# Fitting a nanobody to the helices and strand of a Dabb family protein

This site on a Dabb family protein from Bacteroidota poses a mixed chemical problem. Acidic side chains, which are costly to remove from water, lie among nonpolar ones, and a binder must accommodate both across helices and a neighbouring strand. All structures and binding changes here are computed, and none is confirmed by experiment.

Target sequence: MITHSVFFKLKFPKGSSEETTFLSAAARLSTLPRVINFATLKQTSTKNDFDYGLTMEFENQEDYDGYNIHSEHVRFVDTYWEAYVEKFMEIDYEVIG

Starting nanobody: EVQLVESGGGVVQPGGSLRLSCAASGFTLEGSIMYWYRQAAGIERELIASIIGGGITDYADSVKGRFTISRDNSENTMYLQMNSLRAEDTGLYYCVKKAEPKGIGPASGYGKHWGQGTLVTVSS

Structure prediction before any mutation:
């Protein structure tokens, strides 16, 4: 089980229509094949500048690779990620023990 | 520095075949997500094929069954075999690498590295 996590800050103010558009588009990624436990996250800590996150799980590397190259995922990145995201960090992990 | 150099384009008759090559330097192709895009005149660039990992691939419906993406990791080169070519396949074909962020990264300008493109013309 692989957990894919990305944490990000948008270029647009909280509450803006651009923010709503982005988060709605990101939520549609939950419908892609083999995506498990998709969640859109809001940061509640003040210890860093990220405002939001996305998390999801894949049973194995093959499923994750399929997600990464899926045309709808690539379209989301092309249309929304580059234009709307100011900065981000991606961390992928699995449970230890 | 990431460099992507496409070659193998040319003029071909409908039903013909071409093999495009993308020589990569400045990074290891094996660990990267790689794409072929194409662009016909006056149209947006279209994603047509993708490759990652141990050879997992995906294709646009318009080319599925006719085009095959592959790579040779020892030569650090990606290929696109194009068969049963049609007039609508005419366009500029780009080799593209997905950028890989390290740590916290800015999103603008890090989406993709693009080659210069190689022209494919399908006409009788």
């Amino acid at each position: 089980m692989i957990t894919h996590s990305v944490f990000f800050k948008l270029k647009f103010p909280k509450g803006s229509s651009e923010e709503t558009t982005f988060l709605s588009a990101a939520a549609r990624l939950s419908t892609l094949p083999r995506v498990i436990n998709f969640a859109t996250l809001k940061q509640t800590s003040t210890k860093n500048d990220f405002d939001y996150g996305l998390t999801m799980e894949f049973e194995n590397q093959e499923d994750y690779d399929g997600y990464n190259i899926h045309s709808e995922h690539v379209r989301f990145v092309d249309t929304y990620w580059e234009a709307y995201v100011e900065k981000f960090m991606e961390i992928d992990y699995e449970v230890i023990g | 520095e990431v460099q992507l150099v496409e070659s193998g384009g040319g003029v071909v008759q409908p039903g013909g075949s071409l093999r495009l090559s993308c020589a990569a330097s400045g990074f290891t192709l094996e660990g990267s997500i790689m794409y072929w895009y194409r662009q016909a005149a006056g149209i947006e660039r279209e994603l047509i094929a993708s490759i990652i990992g141990g050879g997992i691939t995906d294709y646009a419906d318009s080319v599925k069954g006719r085009f095959t993406i592959s790579r040779d990791n020892s030569e650090n080169t990606m290929y696109l075999q194009m068969n049963s070519l049609r007039a609508e396949d005419t366009g500029l074909y780009y080799c593209v690498k997905k950028a890989e962020p390290k740590g916290i990264g800015p999103a603008s300008g890090y989406g993709k590295h693009w080659g210069q493109g190689t022209l494919v013309t399908v006409s009788s």

Numbering is sequential along each chain, not an antibody scheme. The nanobody's CDR2 loop meets target helix residues E62, D65 and I69, while CDR3 runs along the target strand around F88. The starting design serves as the current lead until a mutant outperforms it.

## 1. I52R, G53D, I56M and D58S

In CDR2, I52 and I56 both touch target D65 and I69, with I56 also reaching target E62. Binder G53 grazes target D65, and D58 rests on target I69. Should the binder carry these substitutions, its predicted affinity will fall sharply. No reliable binding geometry emerges; lost nonpolar packing is one possible cause.

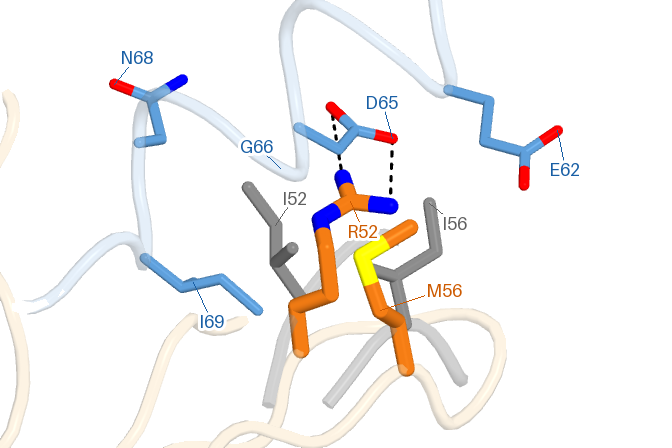
I56M and I52R beside target E62, D65 and I69, with old side chains gray, new ones orange and target residues blue. Only one of the repeated predictions is pictured each time, with dashes for its possible hydrogen bonds; the discussion ignores those that don't recur across predictions.

## 2. I52V, I56V and P106Y

The same two helix-facing isoleucines shrink, and tyrosine replaces CDR3's P106, which skims target E86, K87 and F88. Once these substitutions are made, the binder is expected to grip more tightly, and this mutant becomes the current lead.

The valines keep the old contacts, except that V56 leaves target I69. Y106 lies against target K87, while binder Y110 gains contact with target E82 and a hydrogen bond to target V85's backbone. Better CDR3 packing may contribute, though no substitution is tested alone.

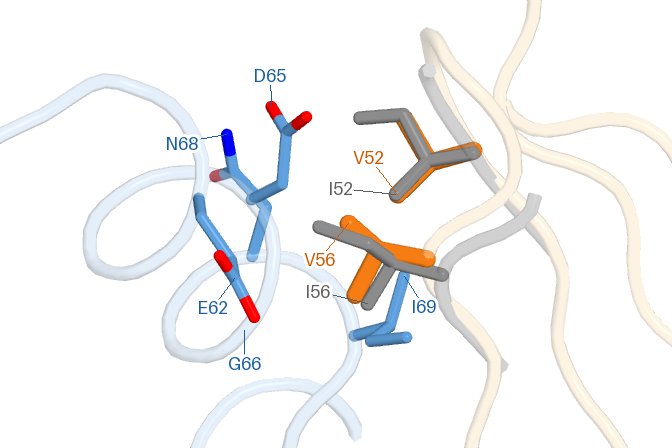
I56V and I52V beside target E62, D65 and I69.

## 3. V52T, G103E, Y106R and Y110L

V52 touches target D65 and I69. In CDR3, G103 grazes target F88 and M89, Y106 meets target K87, and Y110 contacts target W81, E82, V85 and F88. The short version: much worse predicted binding. The complex is too uncertain to read, but losing two aromatic rings and adding a charge near F88 could both hurt.

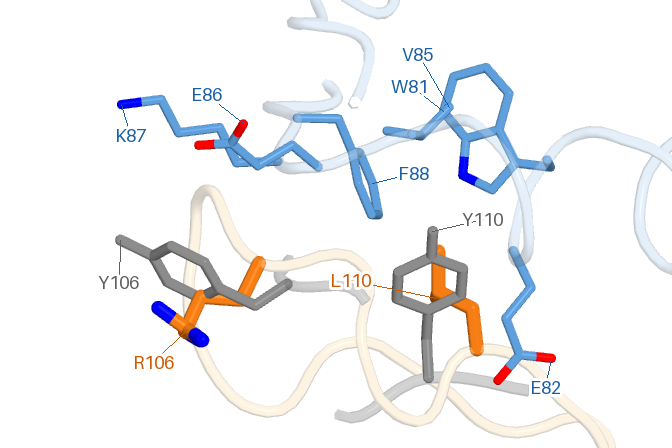
Y110L and Y106R near target W81, E82, K87 and F88.

## 4. V56I, I104Q and Y110V

V56 sits against target E62 and D65, CDR3's I104 against target K87, and Y110 against target W81, E82, V85 and F88. Should the binder carry this trio, its modelled affinity will drop steeply.

I56 keeps the same partners, and Q104 shifts to target M89. V110 retains target W81 and F88 but loses E82 and the V85 hydrogen bond. Losing the ring or the nonpolar I104 may outweigh gains elsewhere, including a backbone hydrogen bond between binder G103 and target E90.

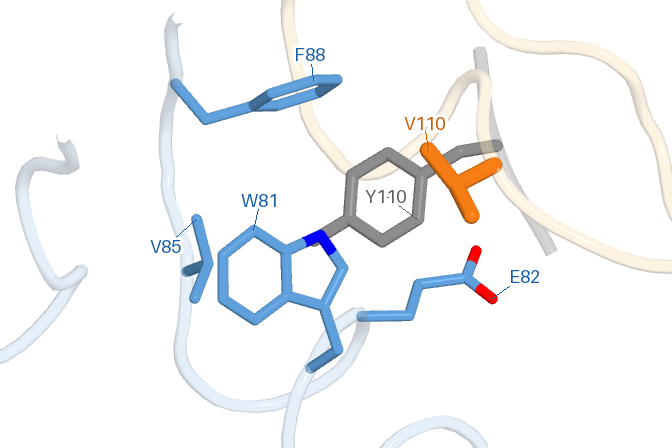
Y110V beside target W81, E82, V85 and F88.

## 5. A107I

CDR3's A107 forms a backbone hydrogen bond with target E86. Once A107I is made, the binder is predicted to grip more loosely than the current lead. I107 reaches target W81 and E82 but gives up that bond. Binder Y110 gains target V77 while losing its bond to target V85. The extra bulk seems to push this loop out of alignment.

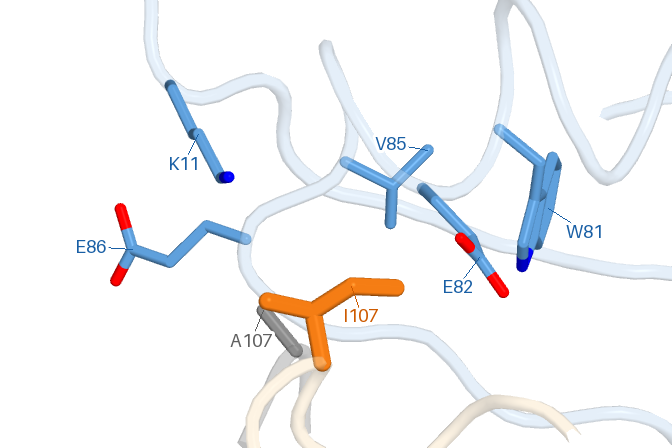
A107I near target W81, E82, V85 and E86.

## 6. L29I, G105V, A107I and G111H

CDR1's L29 has no steady partner. In CDR3, G105 and A107 pair with the backbones of target F88 and E86, and G111 brushes target E82. The short version: binding is predicted to improve, so all four substitutions enter the current lead.

Both backbone bonds survive. V105 adds packing against target F88, and I107 covers target E82, V85, E86 and F88. Binder P101 gains target E90, although Y110 releases target W81, E82 and V85. Neither I29 nor H111 makes lasting contact. Isoleucine at 107 apparently depends on its companions, perhaps because valine restricts a loop that glycine leaves flexible.

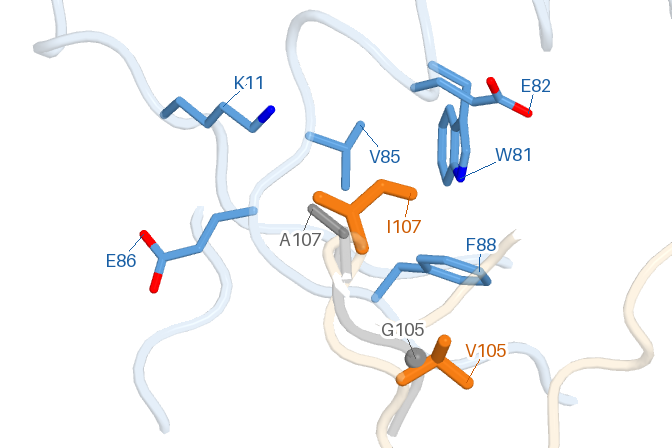
A107I and G105V beside target E82, V85, E86 and F88.

## 7. P101L, Y106T and I107A

Within CDR3, P101 touches target F88 and E90, Y106 touches target K87, and I107 spans target E82, V85, E86 and F88. Should the binder carry these substitutions, its computed affinity will fall. L101 keeps only F88, T106 scarcely reaches the strand, and A107 retains just its backbone bond. Thinner packing probably outweighs gains such as a hydrogen bond from binder K98 to target N68.

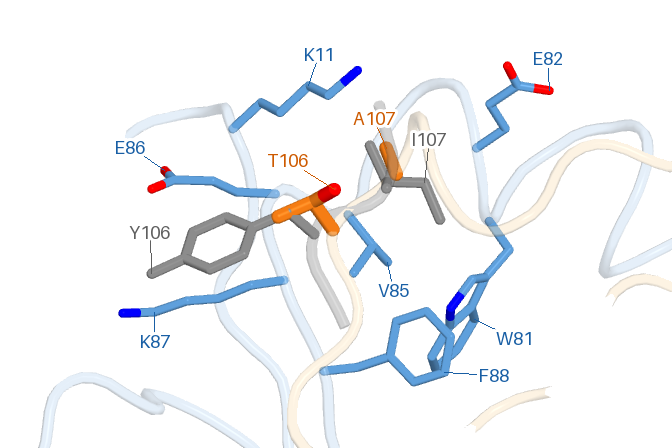
I107A and Y106T near target E82, V85, E86, K87 and F88.

## 8. V52R, D58G and P101H

V52 contacts target D65 and I69, D58 also meets I69, and P101 lies on target F88 and E90. Once all three change, the modelled grip is far looser.

R52 forms a salt bridge with target D65, and H101 hydrogen-bonds to target E90. However, R52 and G58 largely abandon target I69, and binder I33 loses target N68. Polar bonds compete with water, so they may not repay the lost packing.

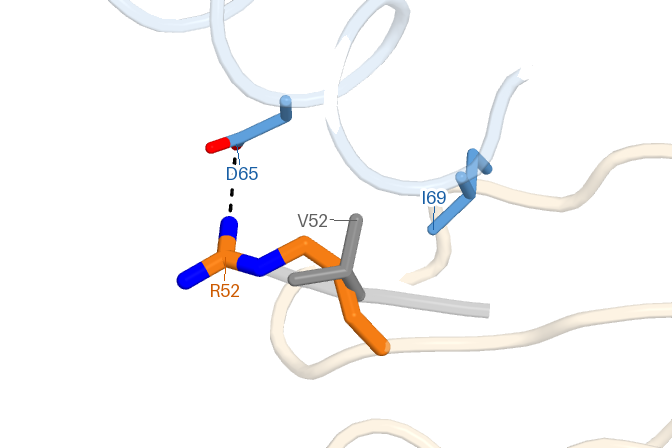
V52R beside target D65 and I69.

## 9. I33L, P101D and V105E

CDR1's I33 rests on target N68, while P101 and V105 share target F88 and P101 also meets target E90. The short version: binding is predicted to be far weaker. The binder cannot be placed with confidence. Plausibly, the new carboxylates suit neither the nonpolar ring of F88 nor the negative charge of E90.

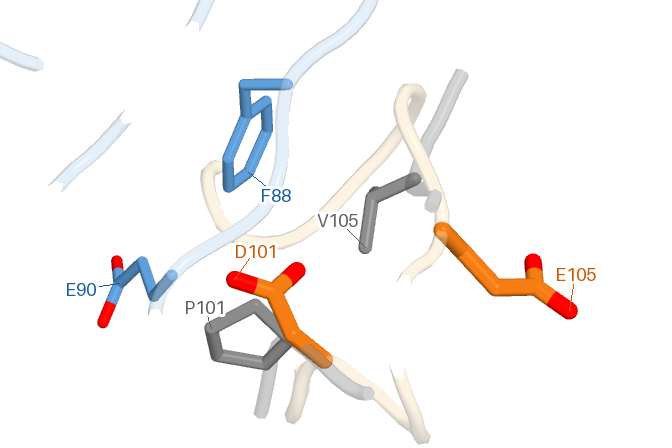
V105E and P101D laid onto the earlier design's pose, near target F88 and E90.

## 10. V52K, G53F and I104L

V52 meets target D65 and I69, G53 lightly touches target D65, and I104 now contacts target F50, K87 and M89. Should the binder carry this set, its predicted affinity will plunge. No dependable structure results. Larger residues may crowd CDR2 against the helix, but I104L could also contribute.

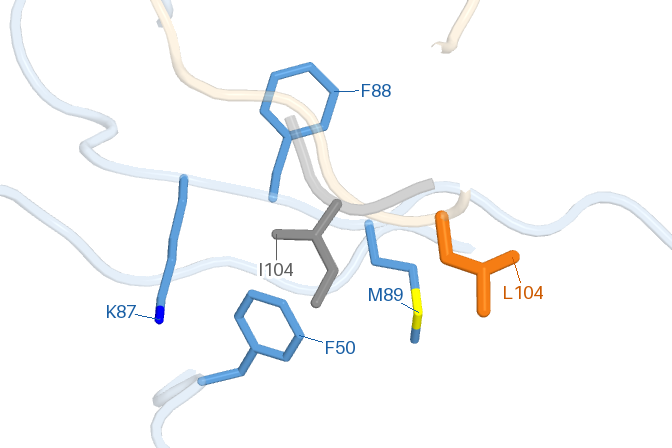
I104L near target F50, K87, F88 and M89.

## 11. I107V

I107 covers target E82, V85, E86 and F88. Once I107V is made, the binder is expected to grip about as tightly as the current lead, which stays. Valine preserves all those contacts and the backbone bond, suggesting that isoleucine's extra carbon is dispensable.

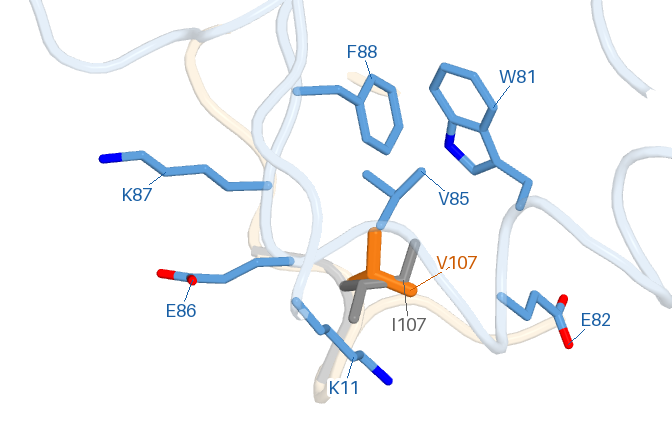
I107V beside target E82, V85, E86 and F88.

## 12. V105G

V105 engages target F88 through both backbone and side chain. The short version for this reversion: much worse computed binding. Glycine keeps the hydrogen bond but loses the packing, and binder P101 slips off target E90. This single substitution isolates the value of V105, which probably comes from covering F88, stiffening the loop, or both.

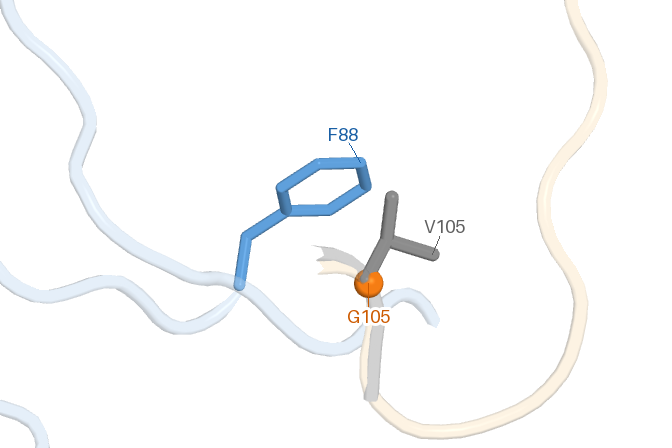
V105G beside target F88.

## 13. V52A, T57V and V105I

V52 touches target D65 and I69, CDR2's T57 grazes I69, and V105 sits on target F88. Should the binder carry these substitutions, its computed affinity will hold steady, so the current lead remains. A52 loses I69, V57 stays peripheral, and I105 reproduces valine's contacts. These nonpolar exchanges seem tolerated, though opposing effects could cancel.

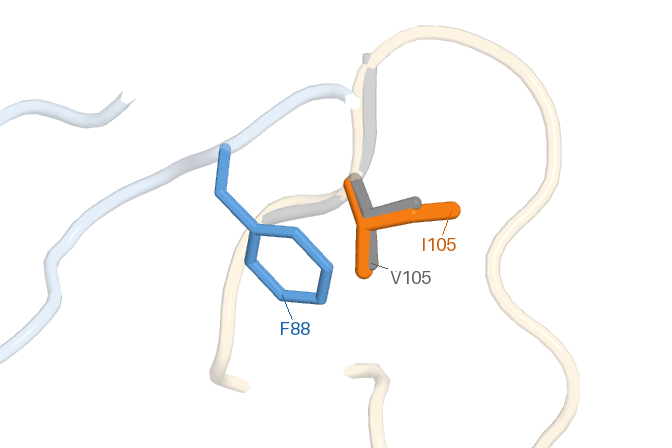
V105I beside target F88.

## 14. S50Y, D58G and Y110M

CDR2's S50 and D58 both lean on target I69, and Y110 on target F88. Once they are replaced, the predicted grip is much looser. The complex is too uncertain to assign contacts. Tyrosine may not fit serine's space, while the other substitutions remove side chains that touch the target.

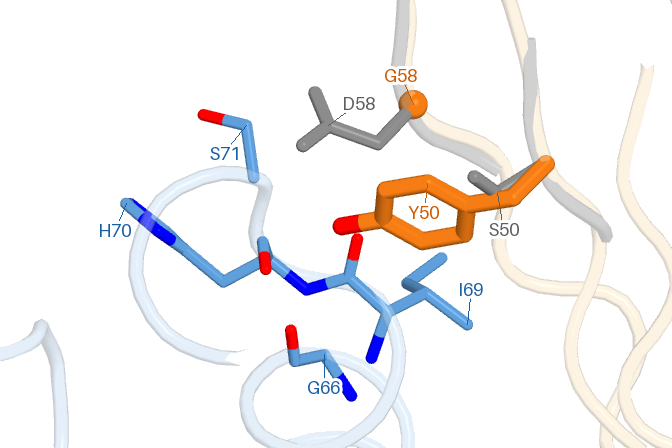
S50Y and D58G laid onto the earlier design's pose, near target G66, I69, H70 and S71.

## 15. Y110F

Y110 lies against target F88, and this substitution removes only its hydroxyl. The short version: no expected change in binding, and tyrosine stays. F110 keeps the contact, so the hydroxyl appears unnecessary. The ring may matter more, although the nonaromatic replacements all come with other substitutions.

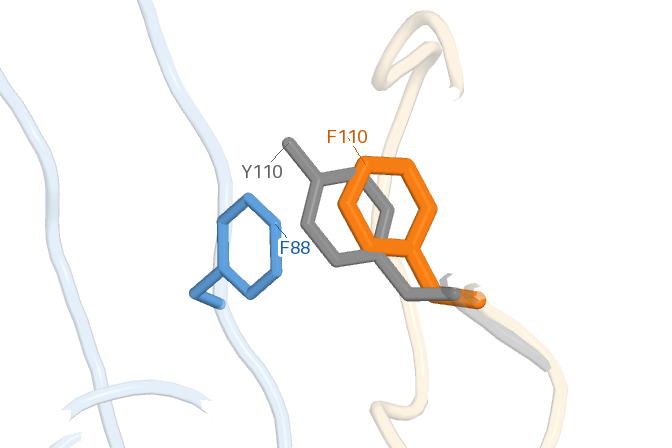
Y110F beside target F88.

## 16. A99P

A99, early in CDR3, has no persistent target contact. Should the binder carry A99P, its predicted affinity will rise, making this mutant the current lead. Proline has no steady partner either, so contacts do not explain the gain. Its constrained backbone might help hold the loop in its binding shape.

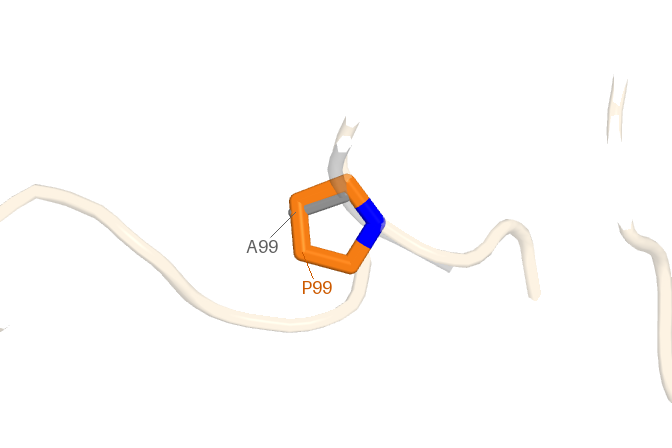
A99P, with no target residue close enough to be drawn.

## 17. V56Y, P101R, V105E and K112Y

V56 touches target E62 and D65, P101 meets target F88 and E90, and V105 also engages F88. CDR3's K112 forms a salt bridge with target D78. Once all four change, the binder is expected to grip far more loosely. No trustworthy arrangement emerges, but removing the salt bridge and placing charges beside F88 are plausible causes.

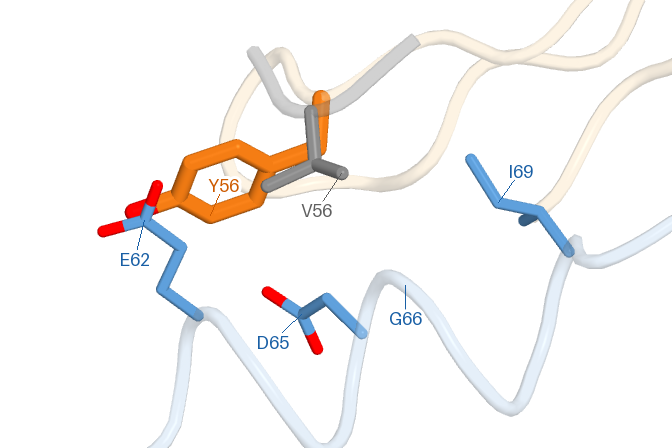
V56Y near target E62, D65, G66 and I69.

## What this target wants

The best design is mutant 16, predicted to bind far better than the start. It carries L29I, I52V, I56V, A99P, G105V, P106Y, A107I and G111H.

Final sequence: EVQLVESGGGVVQPGGSLRLSCAASGFTIEGSIMYWYRQAAGIERELIASIVGGGVTDYADSVKGRFTISRDNSENTMYLQMNSLRAEDTGLYYCVKKPEPKGIVYISGYHKHWGQGTLVTVSS

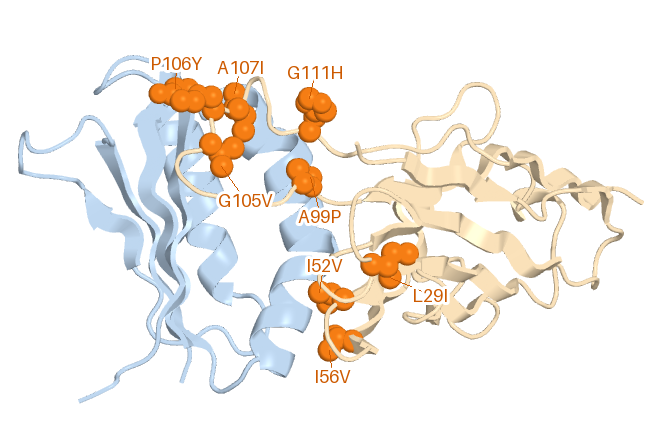
The final complex, with the target pale blue, the binder pale orange and side chains that differ from the start as orange spheres.

The predictions favor a CDR3 that pairs its backbone with target E86 and F88 and surrounds F88 with nonpolar side chains. Valine or isoleucine suits binder positions 105 and 107, with bulk at 107 favored only in the context of mutant 6's other substitutions. Proline helps at 99. The best design also has P101, I104, Y106, an aromatic ring at 110 and the K112 salt bridge to target D78, though their separate contributions are untested.

Against the target's helical surface, the predictions favor compact nonpolar residues at binder positions 52 and 56. Binder S50 and D58 stay on target I69, I33 on target N68, and Y35 and L47 on target V74.

They disfavor glycine at 105 and, on evidence from combined substitutions, charges at 101 or 105, polar or charged residues at 52, and bulky additions to CDR2. A new salt bridge or hydrogen bond appears a poor trade when it costs existing packing.